# Reading a minibinder interface on an Agathobacter CpXC protein

The target, a CpXC domain-containing protein from Agathobacter or one domain of it: MIKIEKSICHCGKCGKEFEVKWDVDYVSSYERSMGEEYEYEGEDTFYCPNCDNEIQGKLSIYEYPVGCFNYEQITDVEDSFATKQSYFKEPRVAFFDL

The starting design, a 94-residue minibinder: NKLLEMLNKMADVIKERPEFKEILEKLVNSKEIDPMKIMKFFGLVLAEIQRIYREKGLDVEGLRELHIDVMEKFHKDSELAISFARDLLIAVNQ

Backbone model:
């Protein structure tokens, strides 16, 4: 199970920064030199607590080799006012308890 | 060399993060050092380095490539992973 910490969304309409919680699901895997690389994705919409803006995005997380964080990114960021100024800070992600 | 470069990057992050330092100490000081847990820990440290690189506008793709190259060496040679973790703990304590 992947543990994803809360992260920050910046609203492009009003400039408010607020906490968001991502949730992801397994979507694919493929063989590489160290075994399987796993991809997890979550798409969601978040609501600015200060204005009417609705901000969406997609979080992708890559596990490679198994049990090891490899890469994350947030793509497809849009908001309901088409400001092109909304963004997210990538969350801290963990695959295991140490 | 790629191992030294990665060691220095990880040490810089771990020095400032007591929770990472504690995990590293437990892994290295265990009676039975588990190279799989070590490699999983390296992924946690990498995630933090990637976040720092994004904030500073540095080359995240290059960091990803360096990490994969180093992890492949550890995958083929678990004793190298253990040795690297020991060297990392020494570097963190300096």
């Amino acid at each position: 199970m992947i543990k994803i910490e809360k992260s920050i969304c910046h609203c492009g309409k009003c400039g408010k920064e607020f906490e968001v919680k991502w949730d992801v699901d397994y979507v694919s895997s493929y063989e590489r030199s160290m075994g399987e690389e796993y991809e997890y994705e979550g798409e969601d919409t978040f609501y600015c607590p200060n204005c009417d803006n609705e901000i969406q995005g997609k979080l992708s997380i890559y596990e490679y080799p198994v049990g090891c964080f490899n890469y994350e990114q947030i793509t497809d960021v849009e908001d309901s006012f088409a400001t092109k100024q909304s963004y997210f800070k990538e969350p801290r992600v963990a695959f295991f308890d140490l | 060399n790629k191992l030294l470069e990665m060691l220095n990057k990880m040490a810089d992050v771990i020095k400032e993060r007591p929770e990472f330092k504690e995990i590293l100490e437990k892994l290295v000081n265990s009676k039975e050092i588990d190279p799989m847990k070590i490699m999983k820990f390296f992924g946690l440290v990498l995630a933090e380095i990637q976040r720092i690189y994004r904030e500073k506008g540095l080359d995240v793709e290059g960091l990803r490539e360096l990490h994969i190259d180093v992890m492949e060496k550890f995958h083929k040679d678990s004793e190298l992973a253990i040795s690297f973790a020991r060297d990392l703990l020494i570097a963190v304590n300096q």

The site spans the target's strand-rich stretch from Tyr64 to Glu72 and its loops around Met34 and from Glu90 to Leu98. The binder faces it mainly with helices 3 and 4. Every structure and effect described here is a model's prediction, plausible but untested by experiment.

Each mutant is built on and compared with the baseline, the best design so far. Substitutions are always in the binder.

## 1. Positions 40 and 54

Q: What happens with p.Lys40Pro and p.Arg54Gln?

A: The pair is predicted to be strongly deleterious. In baseline helix 3, Lys40 touches target Gly67 and Phe96, while Arg54 forms a salt bridge with target Glu90. The mutant cannot be placed reliably; proline may distort the helix, and glutamine lacks the bridging charge.

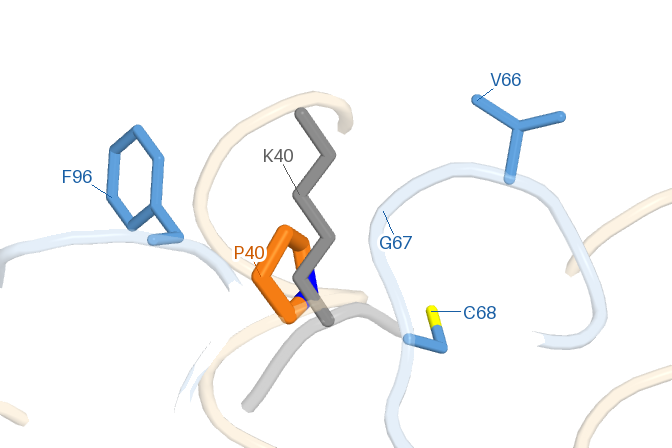
The p.Lys40Pro substitution near target Gly67 and Phe96, with the old side chain gray, the new one orange and target residues blue. Dashes in these pictures mark polar contacts in a single prediction; only those that persist from model to model count as bonds in the text.

## 2. Positions 37 and 47

Q: How do p.Lys37Val and p.Ala47Phe fare?

A: They are expected to reduce affinity. Valine loses a marginal contact with target Leu98. Phenylalanine keeps alanine's partner, target Phe69, and adds target Glu72, Pro91 and Arg92. Extra contact is not enough, perhaps because the ring crowds this spot.

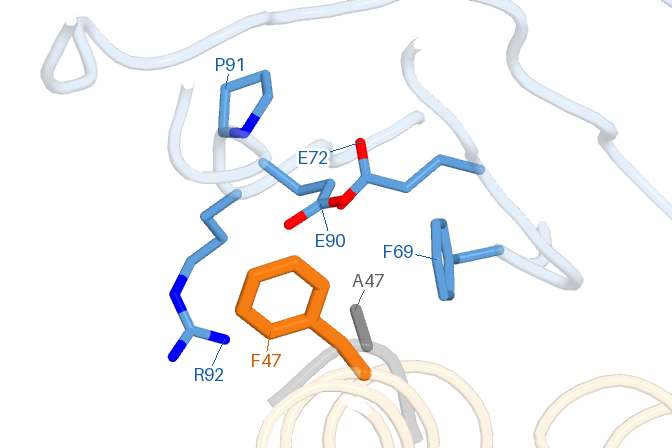
The p.Ala47Phe substitution with target Phe69, Glu72, Pro91 and Arg92.

## 3. Positions 40, 50, 64 and 68

Q: What about p.Lys40Arg, p.Gln50Phe, p.Arg64Tyr and p.Ile68Val together?

A: The prediction is deleterious, with no dependable binding geometry. Baseline Gln50 and Arg64 both hydrogen-bond to target Asn70, and Arg64 pairs with target Glu37. Aromatic rings may replace these polar links poorly, but no substitution can be singled out.

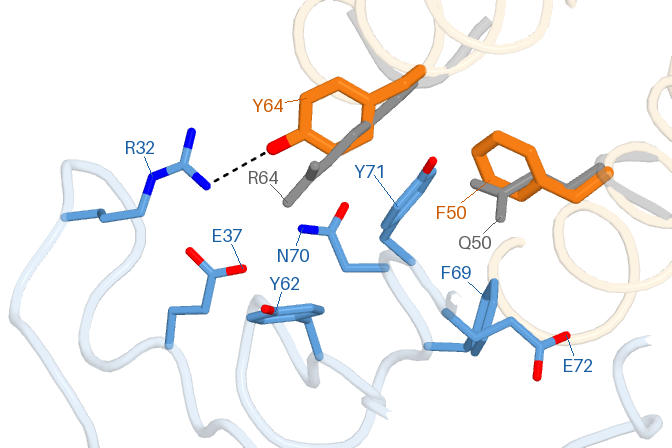
The p.Arg64Tyr and p.Gln50Phe substitutions with target Glu37, Asn70 and Tyr71.

## 4. Positions 48, 51, 71 and 75

Q: What follows from p.Glu48Tyr, p.Arg51Gln, p.Met71Phe and p.His75Ile?

A: A large drop in affinity is expected. In the baseline, Glu48 pairs with target Arg92, Arg51 bonds to the backbone of target Glu90, and Met71 and His75 cover target Met34. Disturbing both patches may explain why the mutant's position is uncertain.

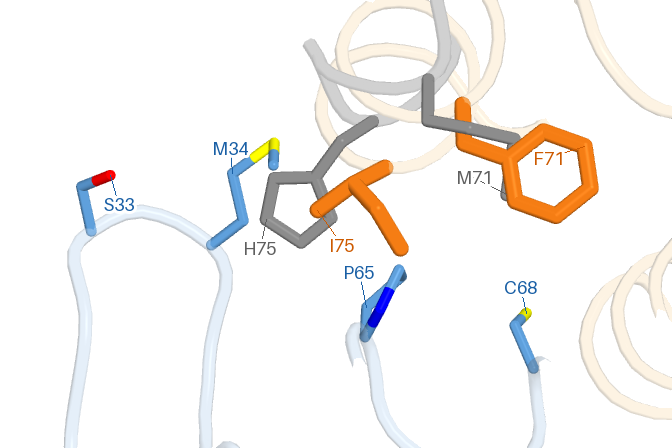
The p.Met71Phe and p.His75Ile substitutions with target Met34, Pro65 and Cys68.

## 5. Positions 46 and 49

Q: How does the binder respond to p.Leu46Asn and p.Ile49Leu?

A: The change is predicted to be beneficial, and this mutant becomes the baseline. Leu46 rests against target Asn70, whereas asparagine hydrogen-bonds to that residue's backbone, plausibly suiting an exposed strand edge. Position 49 makes no lasting target contact either way. Elsewhere, binder Ile68 gains target Tyr64, while binder Arg64 loses its links to target Glu37 and Asn70.

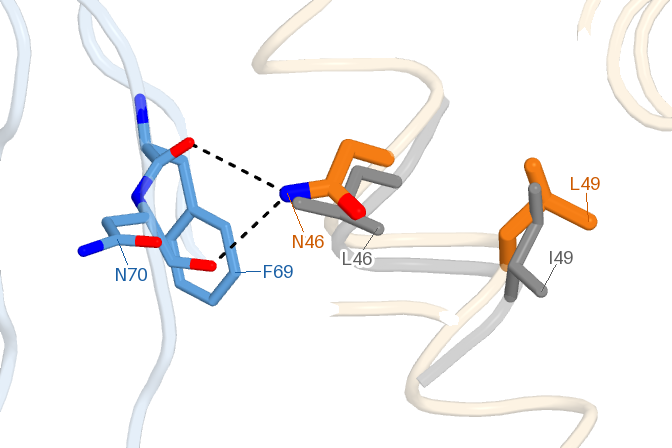
The p.Leu46Asn and p.Ile49Leu substitutions with target Phe69 and Asn70.

## 6. Positions 9 and 75

Q: What do p.Lys9Leu and p.His75Glu do?

A: Affinity is expected to fall. Position 9, in helix 1, stays off the interface, and Glu75 touches target Met34 as histidine does. The contacts leave this unexplained, though a charge may sit poorly against methionine.

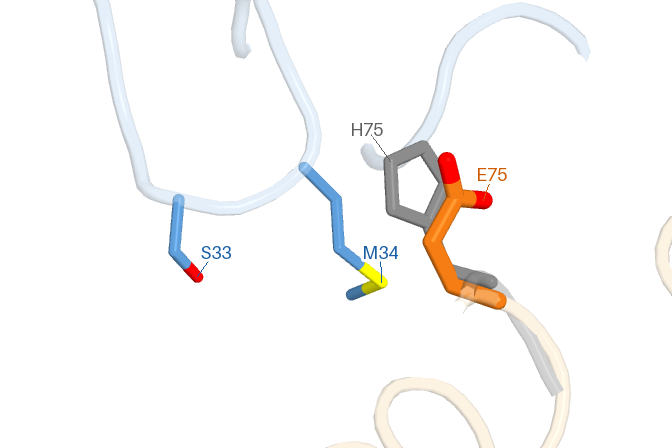
The p.His75Glu substitution with target Ser33 and Met34.

## 7. Positions 43 and 64

Q: What comes of p.Gly43Ile and p.Arg64Trp?

A: The effect is predicted to be severely deleterious, leaving no trustworthy complex. Baseline Gly43 grazes target Phe69, and Arg64 lies against target Tyr71. Either larger side chain could hold the helices away from the strand.

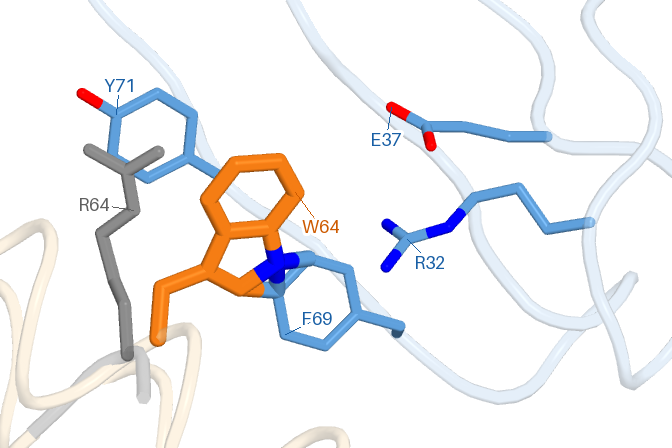
The p.Arg64Trp substitution with target Glu37, Phe69 and Tyr71.

## 8. Positions 40 and 71

Q: Where do p.Lys40Glu and p.Met71Phe lead?

A: They are expected to reduce affinity. Baseline Lys40 now forms a salt bridge with target Asp97 and touches target Leu98. Glutamate loses both and meets target Phe96, possibly repelled by the aspartate. Phe71 keeps methionine's partners, target Met34, Pro65 and Cys68.

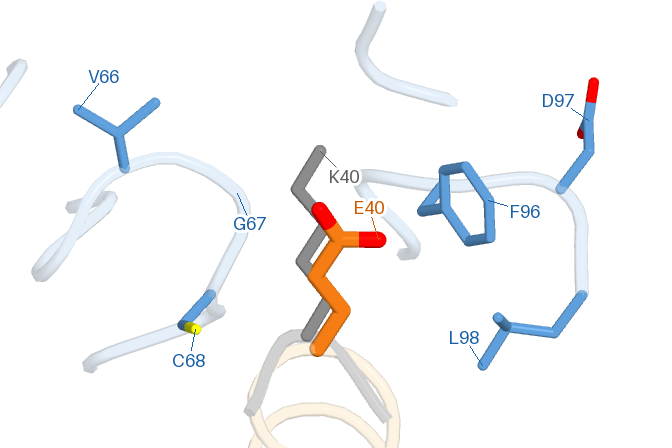
The p.Lys40Glu substitution with target Gly67, Phe96, Asp97 and Leu98.

## 9. Positions 43 and 67

Q: And p.Gly43Gln with p.His67Asn?

A: This pair is predicted to be highly deleterious, and its placement is unresolved. Both original residues only brush target Phe69. Polar and hydrophobic replacements of Gly43 have now fared badly, suggesting little room there, though neither is tested alone.

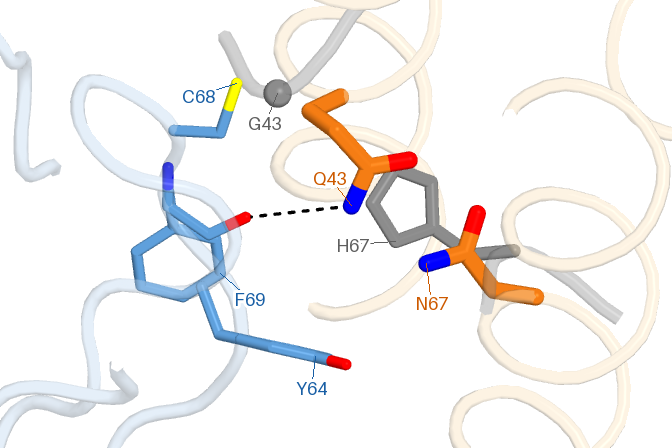
The p.Gly43Gln and p.His67Asn substitutions with target Tyr64, Cys68 and Phe69.

## 10. Positions 40 and 75

Q: What is the effect of p.Lys40Met and p.His75Trp?

A: They are expected to enhance affinity, and both enter the baseline. Methionine gives up lysine's contacts with target Asp97 and Leu98 but lies against target Gly67, Cys68 and Phe96. Tryptophan keeps target Met34 and reaches Pro65, which binder Met71 releases. Better cover of nonpolar surface may outweigh the lost salt bridge.

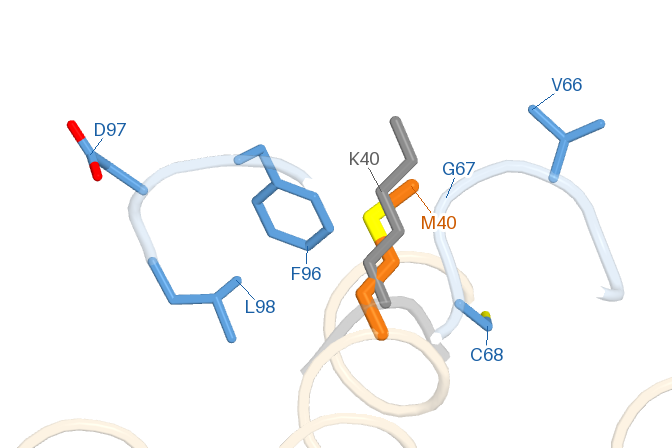
The p.Lys40Met substitution with target Gly67, Cys68, Phe96 and Asp97.

## 11. Positions 20, 47, 63 and 68

Q: How do p.Phe20Met, p.Ala47Val, p.Leu63Tyr and p.Ile68Leu perform?

A: The set is predicted to be beneficial and is carried forward as the baseline. Val47 keeps target Phe69 and adds Arg92, perhaps filling space without phenylalanine's bulk. Leu68 meets target Tyr64 as isoleucine does, and positions 20 and 63 stay off the interface. Binder Asn46 also gains a bond to the backbone of target Phe69. The credit cannot be divided.

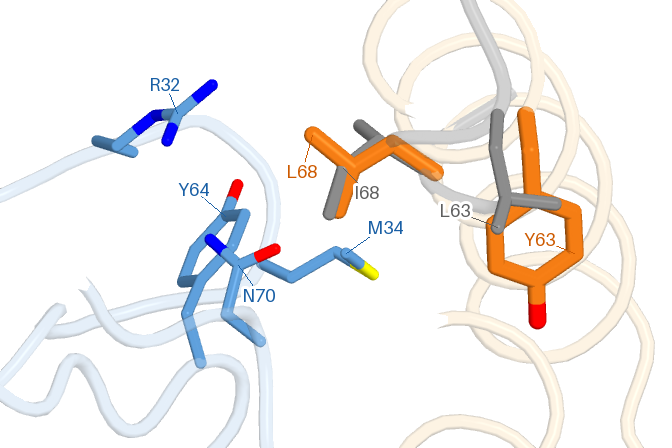
The p.Ile68Leu and p.Leu63Tyr substitutions with target Met34, Tyr64 and Asn70.

## 12. Positions 40 and 50

Q: What results from p.Met40Ile and p.Gln50Glu?

A: The outcome is predicted to be neutral, so the baseline stands. Isoleucine retains target Gly67 and Phe96 and adds Leu98. Glutamate stays against target Tyr71 but loses glutamine's bond to the backbone of target Asn70. Gains and losses may cancel.

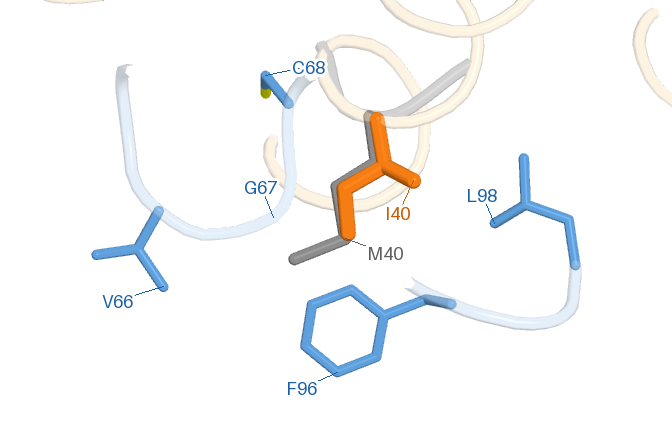
The p.Met40Ile substitution with target Gly67, Phe96 and Leu98.

## 13. Positions 48 and 72

Q: What about p.Glu48Ala and p.Glu72Gln?

A: Affinity is expected to drop sharply, and no reliable arrangement emerges. In the baseline, Glu48 pairs with target Arg92, while binder Glu72 bonds to target Ser33 and touches Met34. Alanine cannot form that salt bridge, and glutamine may accept the serine's hydrogen bond less well.

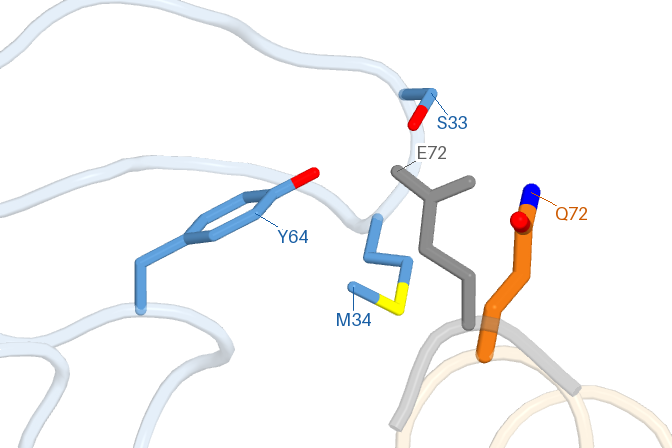
The p.Glu72Gln substitution with target Ser33, Met34 and Tyr64.

## 14. Positions 46 and 75

Q: What happens with p.Asn46Val and p.Trp75Met?

A: The model predicts a strongly deleterious effect and cannot settle on a complex. Valine's side chain cannot reproduce asparagine's bonds to the backbone of target Phe69 and Asn70. Methionine probably covers target Met34 and Pro65 less fully than tryptophan.

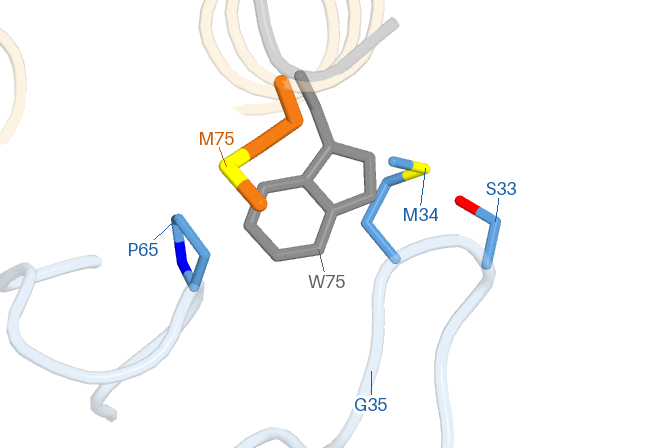
The p.Trp75Met substitution with target Met34 and Pro65.

## 15. Positions 7 and 23

Q: How do p.Leu7Arg and p.Ile23Val fare?

A: Affinity is expected to stay about level, and the baseline is retained. Position 7 remains away from the target. In helix 2, valine still reaches target Leu98, so the shorter side chain appears sufficient.

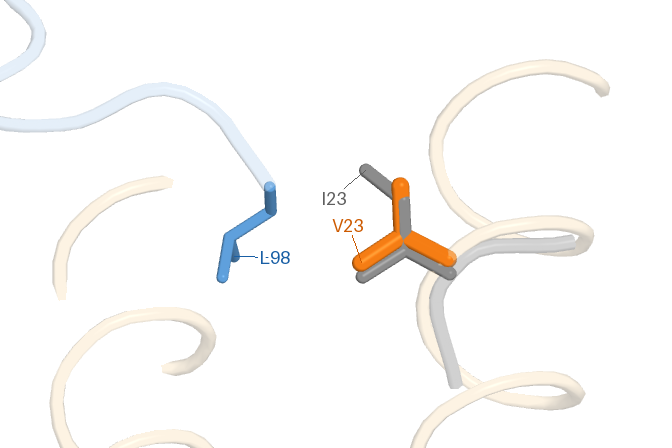
The p.Ile23Val substitution with target Leu98.

## 16. Positions 41 and 68

Q: What follows from p.Phe41Met and p.Leu68Asn?

A: They are predicted to be strongly deleterious. Methionine loses phenylalanine's hold on target Leu98 and only skims Phe96. Asparagine trades packing against target Tyr64 for a hydrogen bond to target Asn70, apparently too little to offset the lost hydrophobic contacts.

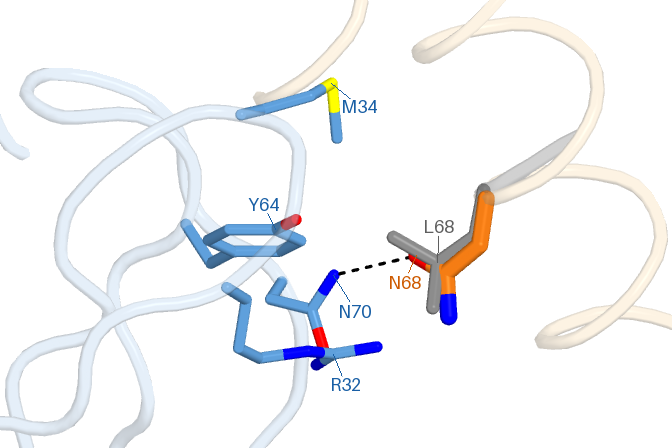
The p.Leu68Asn substitution with target Tyr64 and Asn70.

## 17. Positions 40 and 41

Q: What do p.Met40Leu and p.Phe41Ile do?

A: The pair is expected to reduce affinity greatly. Leu40 moves from target Gly67 and Phe96 to Leu98, while Ile41 loses Leu98 and finds no steady partner. Binder Leu44 also releases target Ala94. Shape seems to matter here, since both replacements remain hydrophobic.

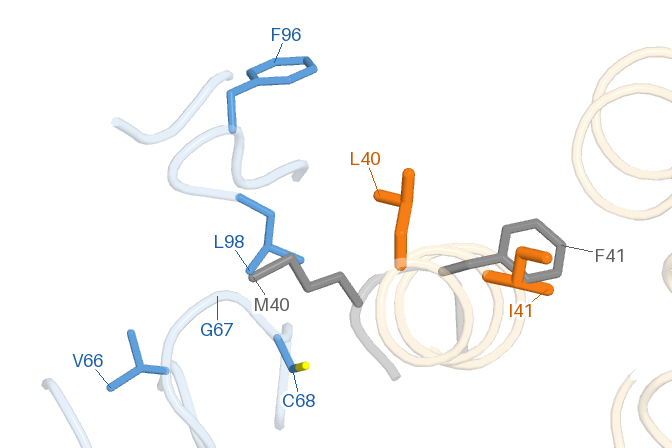
The p.Met40Leu and p.Phe41Ile substitutions with target Gly67, Phe96 and Leu98.

## What the target wants

The best design is mutant 11, which also inherits the substitutions of mutants 5 and 10: NKLLEMLNKMADVIKERPEMKEILEKLVNSKEIDPMKIMMFFGLVNVELQRIYREKGLDVEGYRELHLDVMEKFWKDSELAISFARDLLIAVNQ

It is predicted to bind far better than the starting design, with a confidently modelled interface.

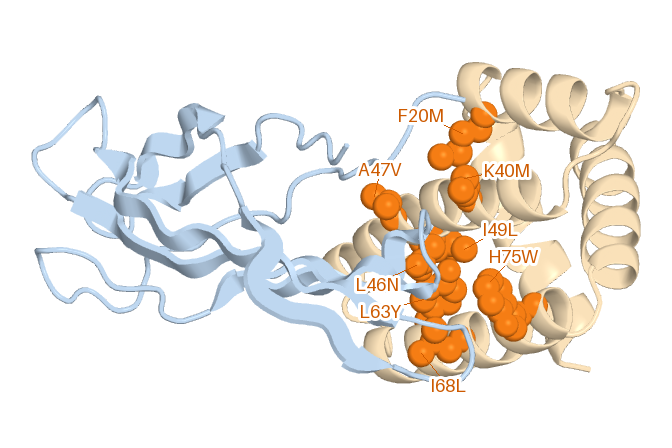
The final complex, with the target pale blue, the binder pale orange and side chains that differ from the start as orange spheres.

Because substitutions come in groups, each preference is an inference. The predictions favor hydrophobic cover at both ends of the site. At one, binder Met40, Phe41, Leu44 and Ile23 surround target Phe96 and Leu98, with isoleucine apparently tolerated at 40 and valine at 23. At the other, binder Leu68, Met71 and Trp75 cover target Tyr64, Met34 and Pro65.

In between, they favor binder Asn46 bonding to the target strand's backbone, with Gly43 and a modest Val47 beside target Phe69. They also favor keeping binder Glu48 against target Arg92, binder Arg51 and Arg54 against target Glu90, and binder Glu72 against target Ser33.

The predictions disfavor proline or glutamate at binder position 40, any bulk at 43, and aromatic rings at 47, 64 or 71. They likewise argue against replacing Phe41, putting a polar residue at 68, or removing the charges at 48, 54 and 72.